Recognition of a J domain-containing protein by a minibinder

The target is a J domain-containing protein from the Bacteroidota/Chlorobiota group.

Target sequence: MRYFSGISDINSLTLIYRRLAMLNHPDMGGNPEVMKRINIEYEELKSQLKGENKENSGYSINQEVFVNKSPARIIHIGEYIIIVQSTLTNRKAIFNKKSGICLSNPELKLSTKKHIRYAGR

The starting binder, 71 residues long: SNSTIYVFLRPDGKYVIYRIDENNKVIKIKVDEEQFKELYEYYRKAGYRVEQYEGDDGDLDELIREIEESQ

This is the structural model for those sequences.
Amino acid sequence: MRYFSGISDINSLTLIYRRLAMLNHPDMGGNPEVMKRINIEYEELKSQLKGENKENSGYSINQEVFVNKSPARIIHIGEYIIIVQSTLTNRKAIFNKKSGICLSNPELKLSTKKHIRYAGR
Amino acid sequence: SNSTIYVFLRPDGKYVIYRIDENNKVIKIKVDEEQFKELYEYYRKAGYRVEQYEGDDGDLDELIREIEESQ
């Protein structure tokens, strides 16, 4: 049984949960087994969306990113790490997802925004 | 091809991964357990051989250097 079909963000989940809880609460004559199932699905999906938002917060496979100012693409997105590959050298680097700092070289920082170089104009 | 990672579990519960890059340079990666689990699965799925050891990593650089020189 699936009460939260098609929910892809935490705000929508919360809003729909509040509505479902209101309609199905045992104190308001709702079925206790339905309410129990709603709570189970809510907590599971809430945990998944919070983990996915942190894990995949704005990142996609093959997305262009920058290691300092060097272009790279994302080849792996994990819960705790991101792996990128330089488009210039094909070298791979592994980043702490929270900090954006390379695990093997703390001077390397990951950025998702294109850095616009001043072209000497 | 037959790329290998060398995994050492330190006494402090951290993992150290050594990999030899295309320039025969040792890349040392120190990770906590959660990062290790993700990175281990990434390397396994990518076809790397995984050699796991327990002990002090003070001798690991010497062992890795000897492996590099024998290649």

The binder lays its first helix across a patch of target strands and loops. Binder E34 meets target Y80, Q35 meets I81, L39 covers I81 and I94, and Y42 rests against H76 and I83. Binder E38 lies along target G78 to I81, hydrogen-bonding to the backbone of E79, Y80 and I81 despite the like charge of E79. From the binder's third strand, I29 reaches target L103.

All structures and binding effects described here are computed, not measured. Each round edits the reference, the best design so far, which is initially the starting binder.

1. The edits I to Y at position 29, Q to N at 35 and Y to F at 42 score far below the reference. No reliable placement emerges for the variant. A larger group facing target L103, a shorter reach toward I81 and the loss of a hydroxyl near H76 could each contribute.

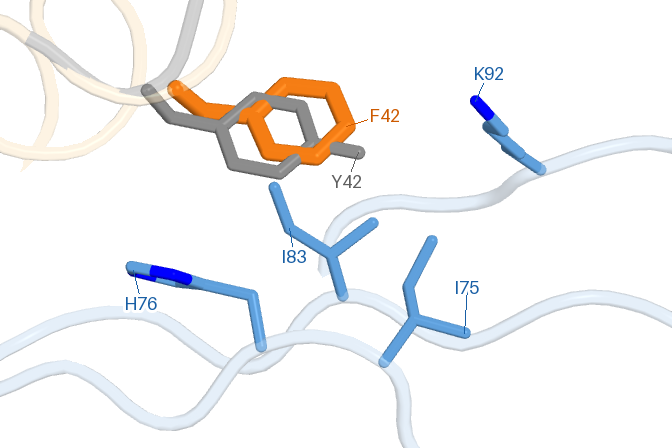
Y to F at 42, overlaid on the earlier pose near target H76 and I83, with the old side chain gray, the new one orange and target residues blue. Throughout, dashed lines are the polar contacts of just the one model drawn; the text goes by what most predictions agree on, which may be fewer bonds.

2. With E to F at position 34, L to M at 39 and Y to T at 42, predicted binding is much weaker. The variant's position is again uncertain. Threonine is probably too short to replace the ring against target H76 and I83, though the contacts with Y80, I81 and I94 may suffer too.

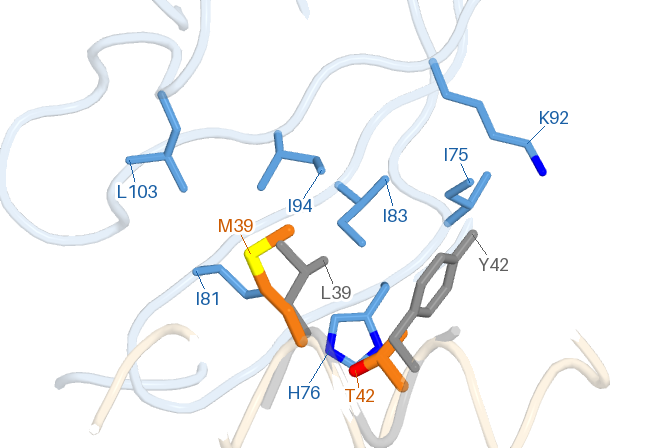
Y to T at 42 and L to M at 39, overlaid on the earlier pose near target H76, I81, I83 and I94.

3. Changing K to E at position 25 and Q to R at 52 is computed to be favorable, and the variant becomes the reference. Neither strand position touches the target consistently before or after, so the contacts leave the gain unexplained.

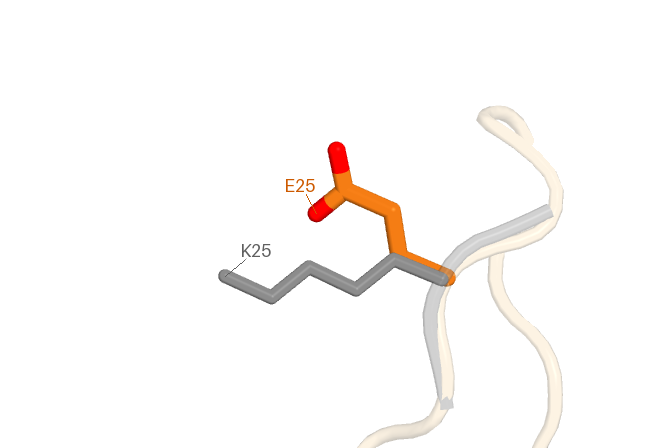
K to E at 25, with no target residue near enough to draw.

4. The pair N to E at position 23 and E to I at 38 is far inferior by the score. The model cannot place this binder with confidence. N23 only grazes target R91, whereas E38 hydrogen-bonds to the target backbone. An isoleucine side chain cannot do that, making it the likelier cause.

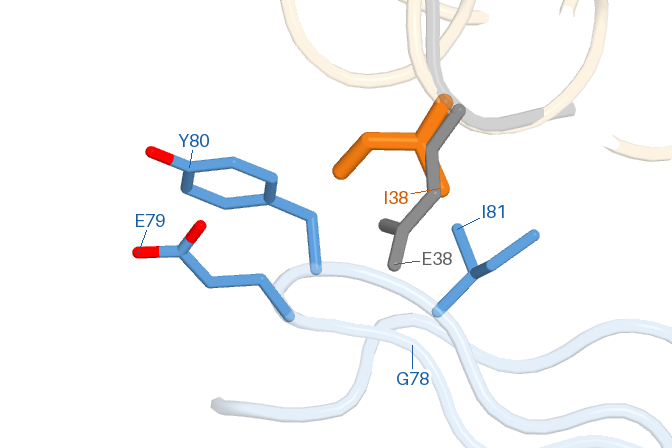
E to I at 38, overlaid on the earlier pose beside target G78 to I81.

5. R to L at position 19 with N to F at 23 scores above the reference and is carried forward. Position 19, in the second strand, has no lasting contact either way. In the loop, F23 lies against target N90 and R91, where asparagine made only a glancing touch. An aromatic face suits arginine's long, flat-ended side chain and plausibly supplies the gain.

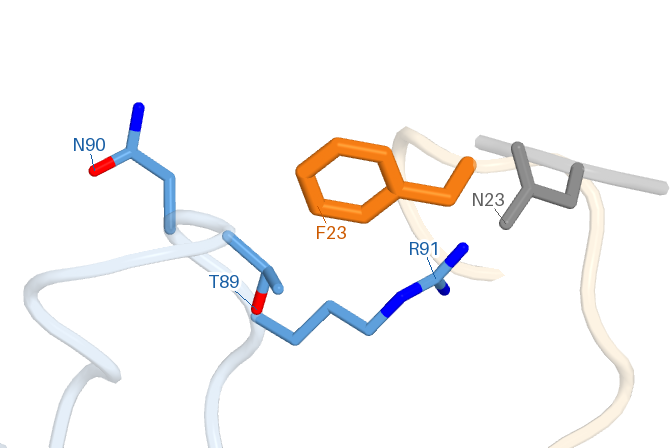
N to F at 23, beside target N90 and R91.

6. Predicted binding is weaker after K to R at position 28, E to D at 38 and Y to F at 43. Binder D38 keeps the backbone hydrogen bonds, and residues 28 and 43 remain marginal, near target S104 and I94 respectively. Binder I29 even gains target S104, and Y42 gains I75. The contacts do not account for the decline.

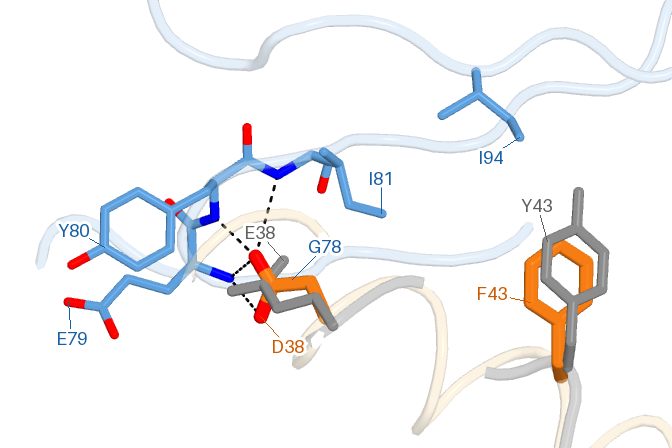
E to D at 38 and Y to F at 43, with target G78 to I81 and I94.

7. Together, I to T at position 27, Q to I at 35 and F to M at 36 are superior by the score and enter the reference. Binder residues 27 and 36 make little or no contact. I35 touches target Y80 as well as I81, and a nonpolar side chain seems apt between them. Elsewhere, binder E25 meets target R91, Y43 settles against I94, and E38 gains a hydrogen bond to H76 while giving up the one to I81 and easing away from the charge of E79.

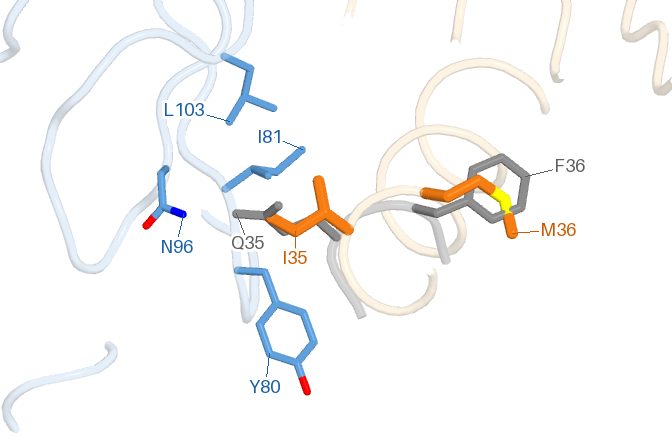
Q to I at 35 and F to M at 36, with target Y80, I81 and L103.

8. E to K at position 22 and Y to W at 43 are computed to be strongly unfavorable. Binder E22 forms a salt bridge with target K92, which lysine cannot replace. The bulkier W43 only brushes target I94, while binder F23 loses target N90 and E25 comes away from R91. Both charge and fit may be involved.

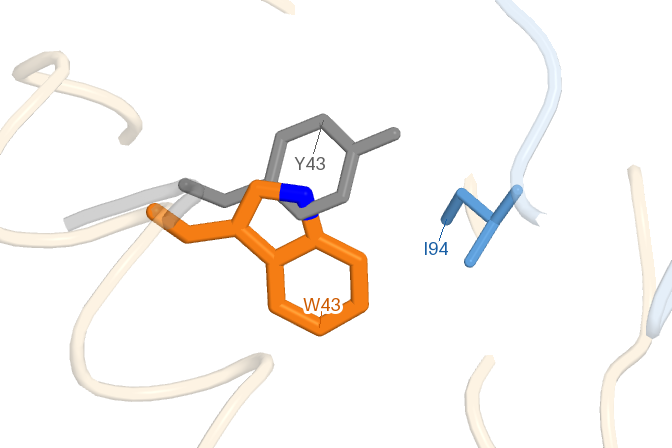
Y to W at 43 near target I94, with the old binder overlaid on the new pose.

9. After I to V at position 20, I to M at 29 and I to Q at 64, predicted binding is stronger, and this design becomes the reference. Positions 20 and 64 have no regular contact. Where binder I29 reached only target L103, the longer, flexible M29 spans I94, L103 and S104, probably filling this largely nonpolar patch better. Binder I35 exchanges target Y80 for L103.

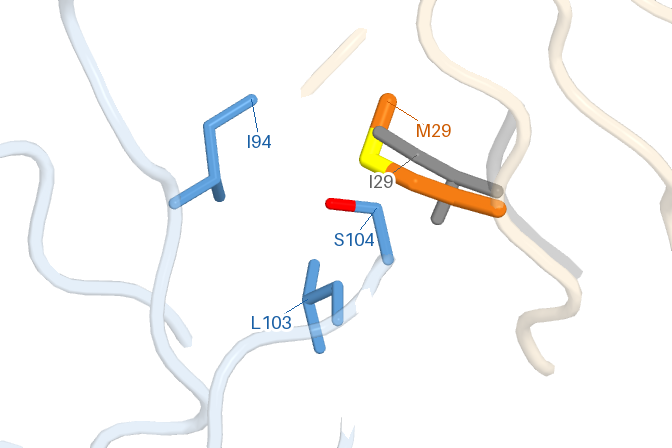
I to M at 29, with target I94, L103 and S104.

10. A variant with E to V at position 38 and Y to K at 42 scores far below the reference. It has no dependable bound arrangement. Valine cannot hydrogen-bond to target H76 or the loop backbone, and lysine puts a charge where a ring covered H76 and I83. Either change might unseat the helix.

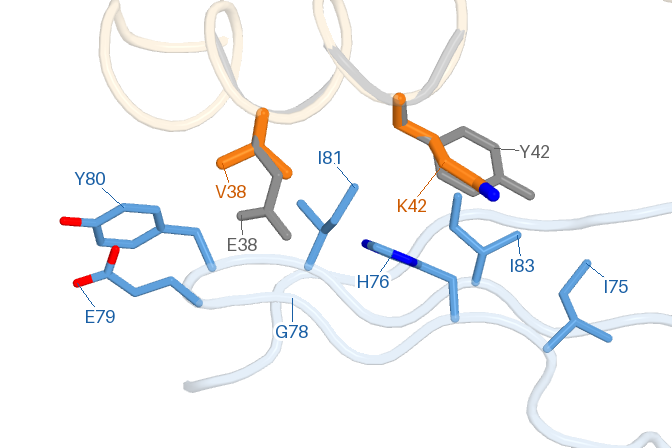
E to V at 38 and Y to K at 42, overlaid on the earlier pose near target H76, G78 to I81 and I83.

11. E to K at position 34 with L to R at 39 is inferior by the score. The binder adopts a different pose, and K34 lacks the contact with target Y80. Binder R39 leaves target I81 and I94 for P26 and a salt bridge with D27, suggesting that the original nonpolar site accommodates a charge poorly.

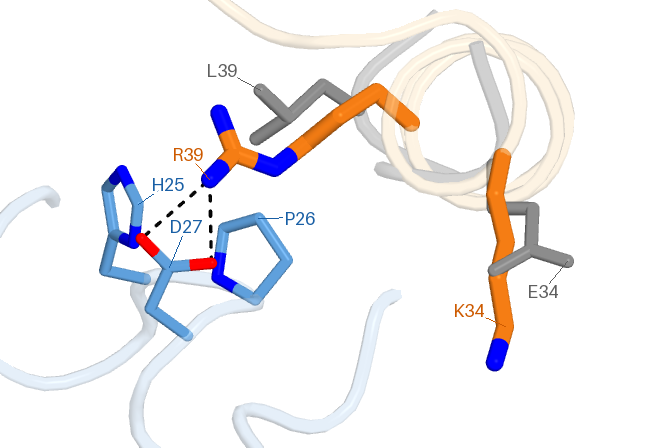
L to R at 39 and E to K at 34, with target H25, P26 and D27 and the old binder overlaid on the new pose.

12. The combination of E to D at position 38 and L to M at 39 is computed to be unfavorable. The shorter D38 still bonds to the target backbone but misses H76, and M39 keeps target I81 but loses I94. These losses apparently outweigh a new contact between binder Y43 and target I83.

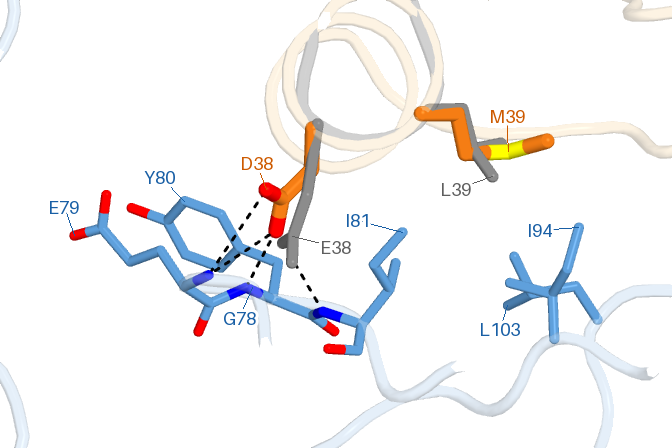
E to D at 38 and L to M at 39, with target G78 to I81 and I94 and the old binder overlaid on the new pose.

13. Predicted binding is far weaker with L to I at position 19, M to K at 29 and Y to T at 43. Binder residue 19 stays peripheral. K29 gives up target I94 and S104 and merely skims L103, T43 falls short of I94, and binder I35 also loses L103. Uncovering this nonpolar patch is the probable cost.

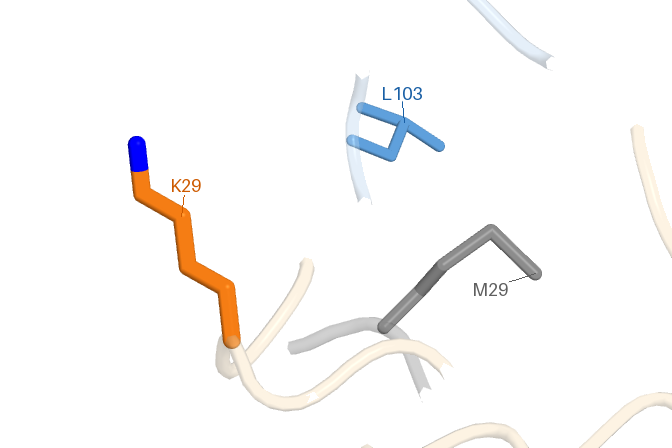
M to K at 29 near target L103, with the old binder overlaid on the new pose.

14. E to K at position 25 and V to S at 31 score below the reference. Binder E25 by now forms a salt bridge with target R91, and lysine turns that attraction into likely repulsion. The bridge from binder E22 to target K92 also disappears, as does the faint touch of residue 31 on target L103.

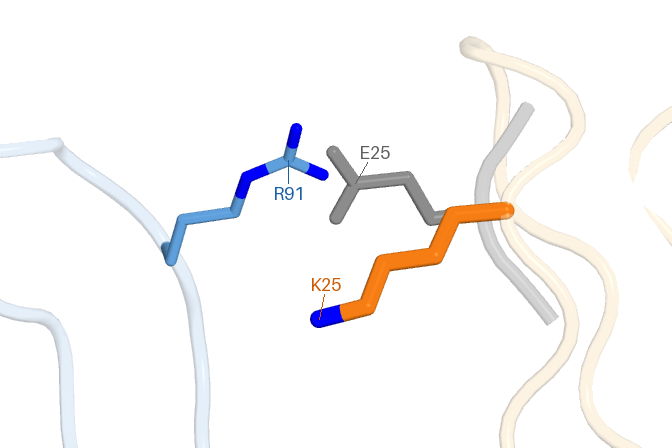
E to K at 25, beside target R91.

15. With E to R at position 25 and Y to A at 42, the design is far inferior by the score. Binder R25 hydrogen-bonds to the backbone of target T89 but sets a positive charge beside R91. A42 retains target H76 and loses I83, which binder Y43 picks up, while I35 loses L103. Repulsion and the missing ring may both count.

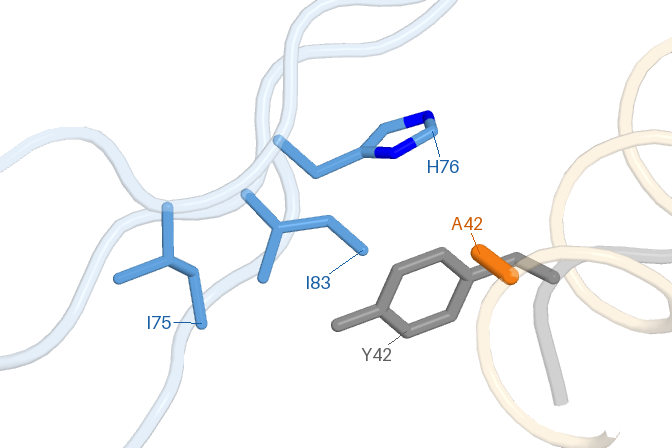
Y to A at 42, with target I75, H76 and I83.

16. The edits L to F at position 19 and F to Y at 23 give weaker predicted binding. Binder F19 lacks leucine's light touch on target I94, and Y23 still lies against R91. The explanation may be indirect, since binder E22 loses its bridge to target K92 and E25 fits less closely against R91, although I35 regains Y80.

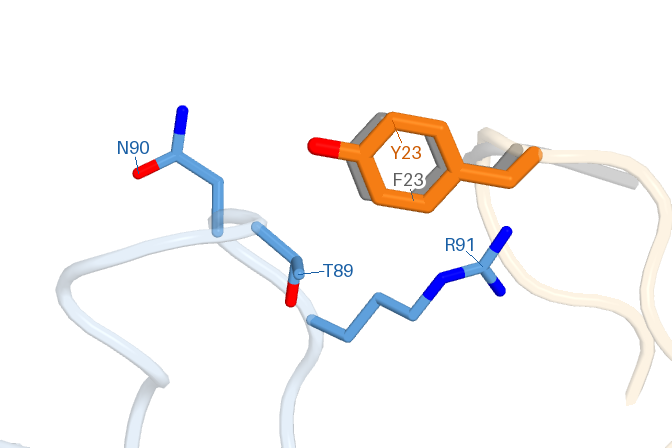
F to Y at 23, with target T89, N90 and R91.

17. E to L at position 25 and E to Y at 38 are computed to be highly unfavorable. No trustworthy pose is found. Leucine cannot form the salt bridge with target R91, and tyrosine is probably too bulky to copy glutamate's hydrogen bonds to H76 and the loop backbone.

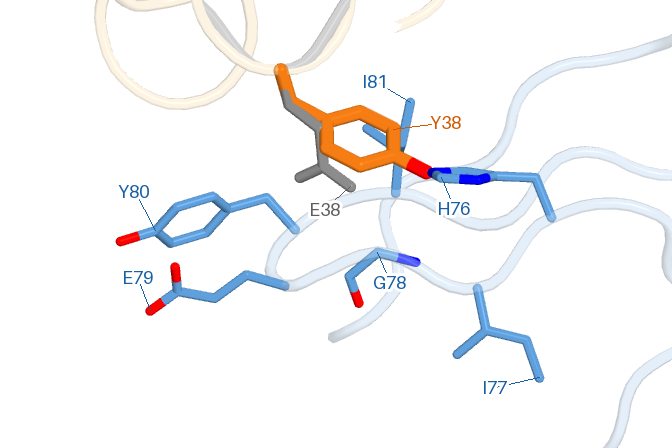
E to Y at 38, overlaid on the earlier pose near target H76 to I81.

18. I to V at position 35 with L to R at 39 scores far below the reference. The pose changes, leaving binder V35 without the contacts to target I81 and L103. As in round 11, binder R39 goes to target P26 and D27. The recurrence points to arginine as the cause of the move.

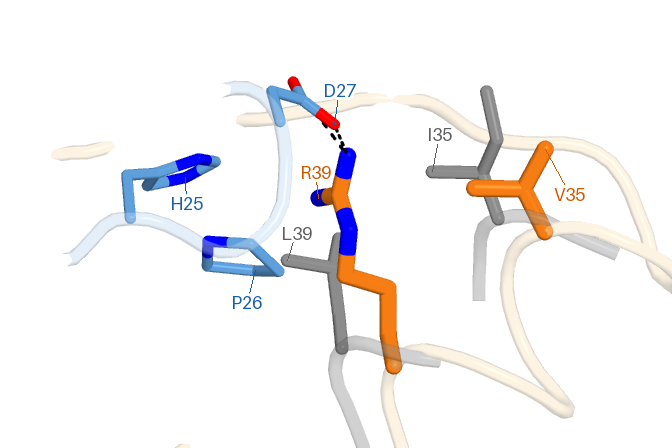
L to R at 39 and I to V at 35, with target H25, P26 and D27 and the old binder overlaid on the new pose.

The best design overall is that of round 9, which also carries the edits of rounds 3, 5 and 7. It scores far above the start, and its interface is modelled with confidence.

Final sequence: SNSTIYVFLRPDGKYVIYLVDEFNEVTKMKVDEEIMKELYEYYRKAGYRVERYEGDDGDLDELQREIEESQ

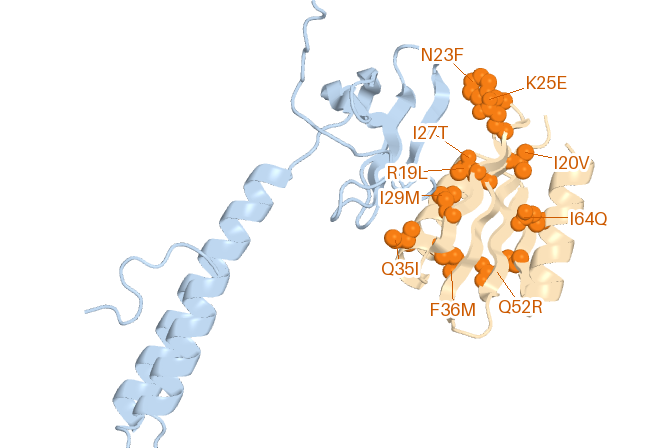
The final complex, with the target pale blue, the binder pale orange and side chains that differ from the start as orange spheres.

Because edits always come in groups, each position's preference is an inference. The predictions favor a binder that covers the target's nonpolar patch with I35 against I81 and L103, L39 against I81 and I94, and a long, uncharged M29 across I94, L103 and S104. They favor tyrosine at 42, over target H76 and I83, and at 43, against I94. Binder position 38 calls for glutamate, which reaches both target H76 and the backbone of E79 and Y80. At the rim, binder E34 meets target Y80, F23 lies against R91, and the acidic E22 and E25 pair with K92 and R91.

The predictions disfavor positive charge at binder positions 22 and 25, charged side chains at 29 and 39, small ones at 42 and 43, and nonpolar, bulky or shorter replacements for E38.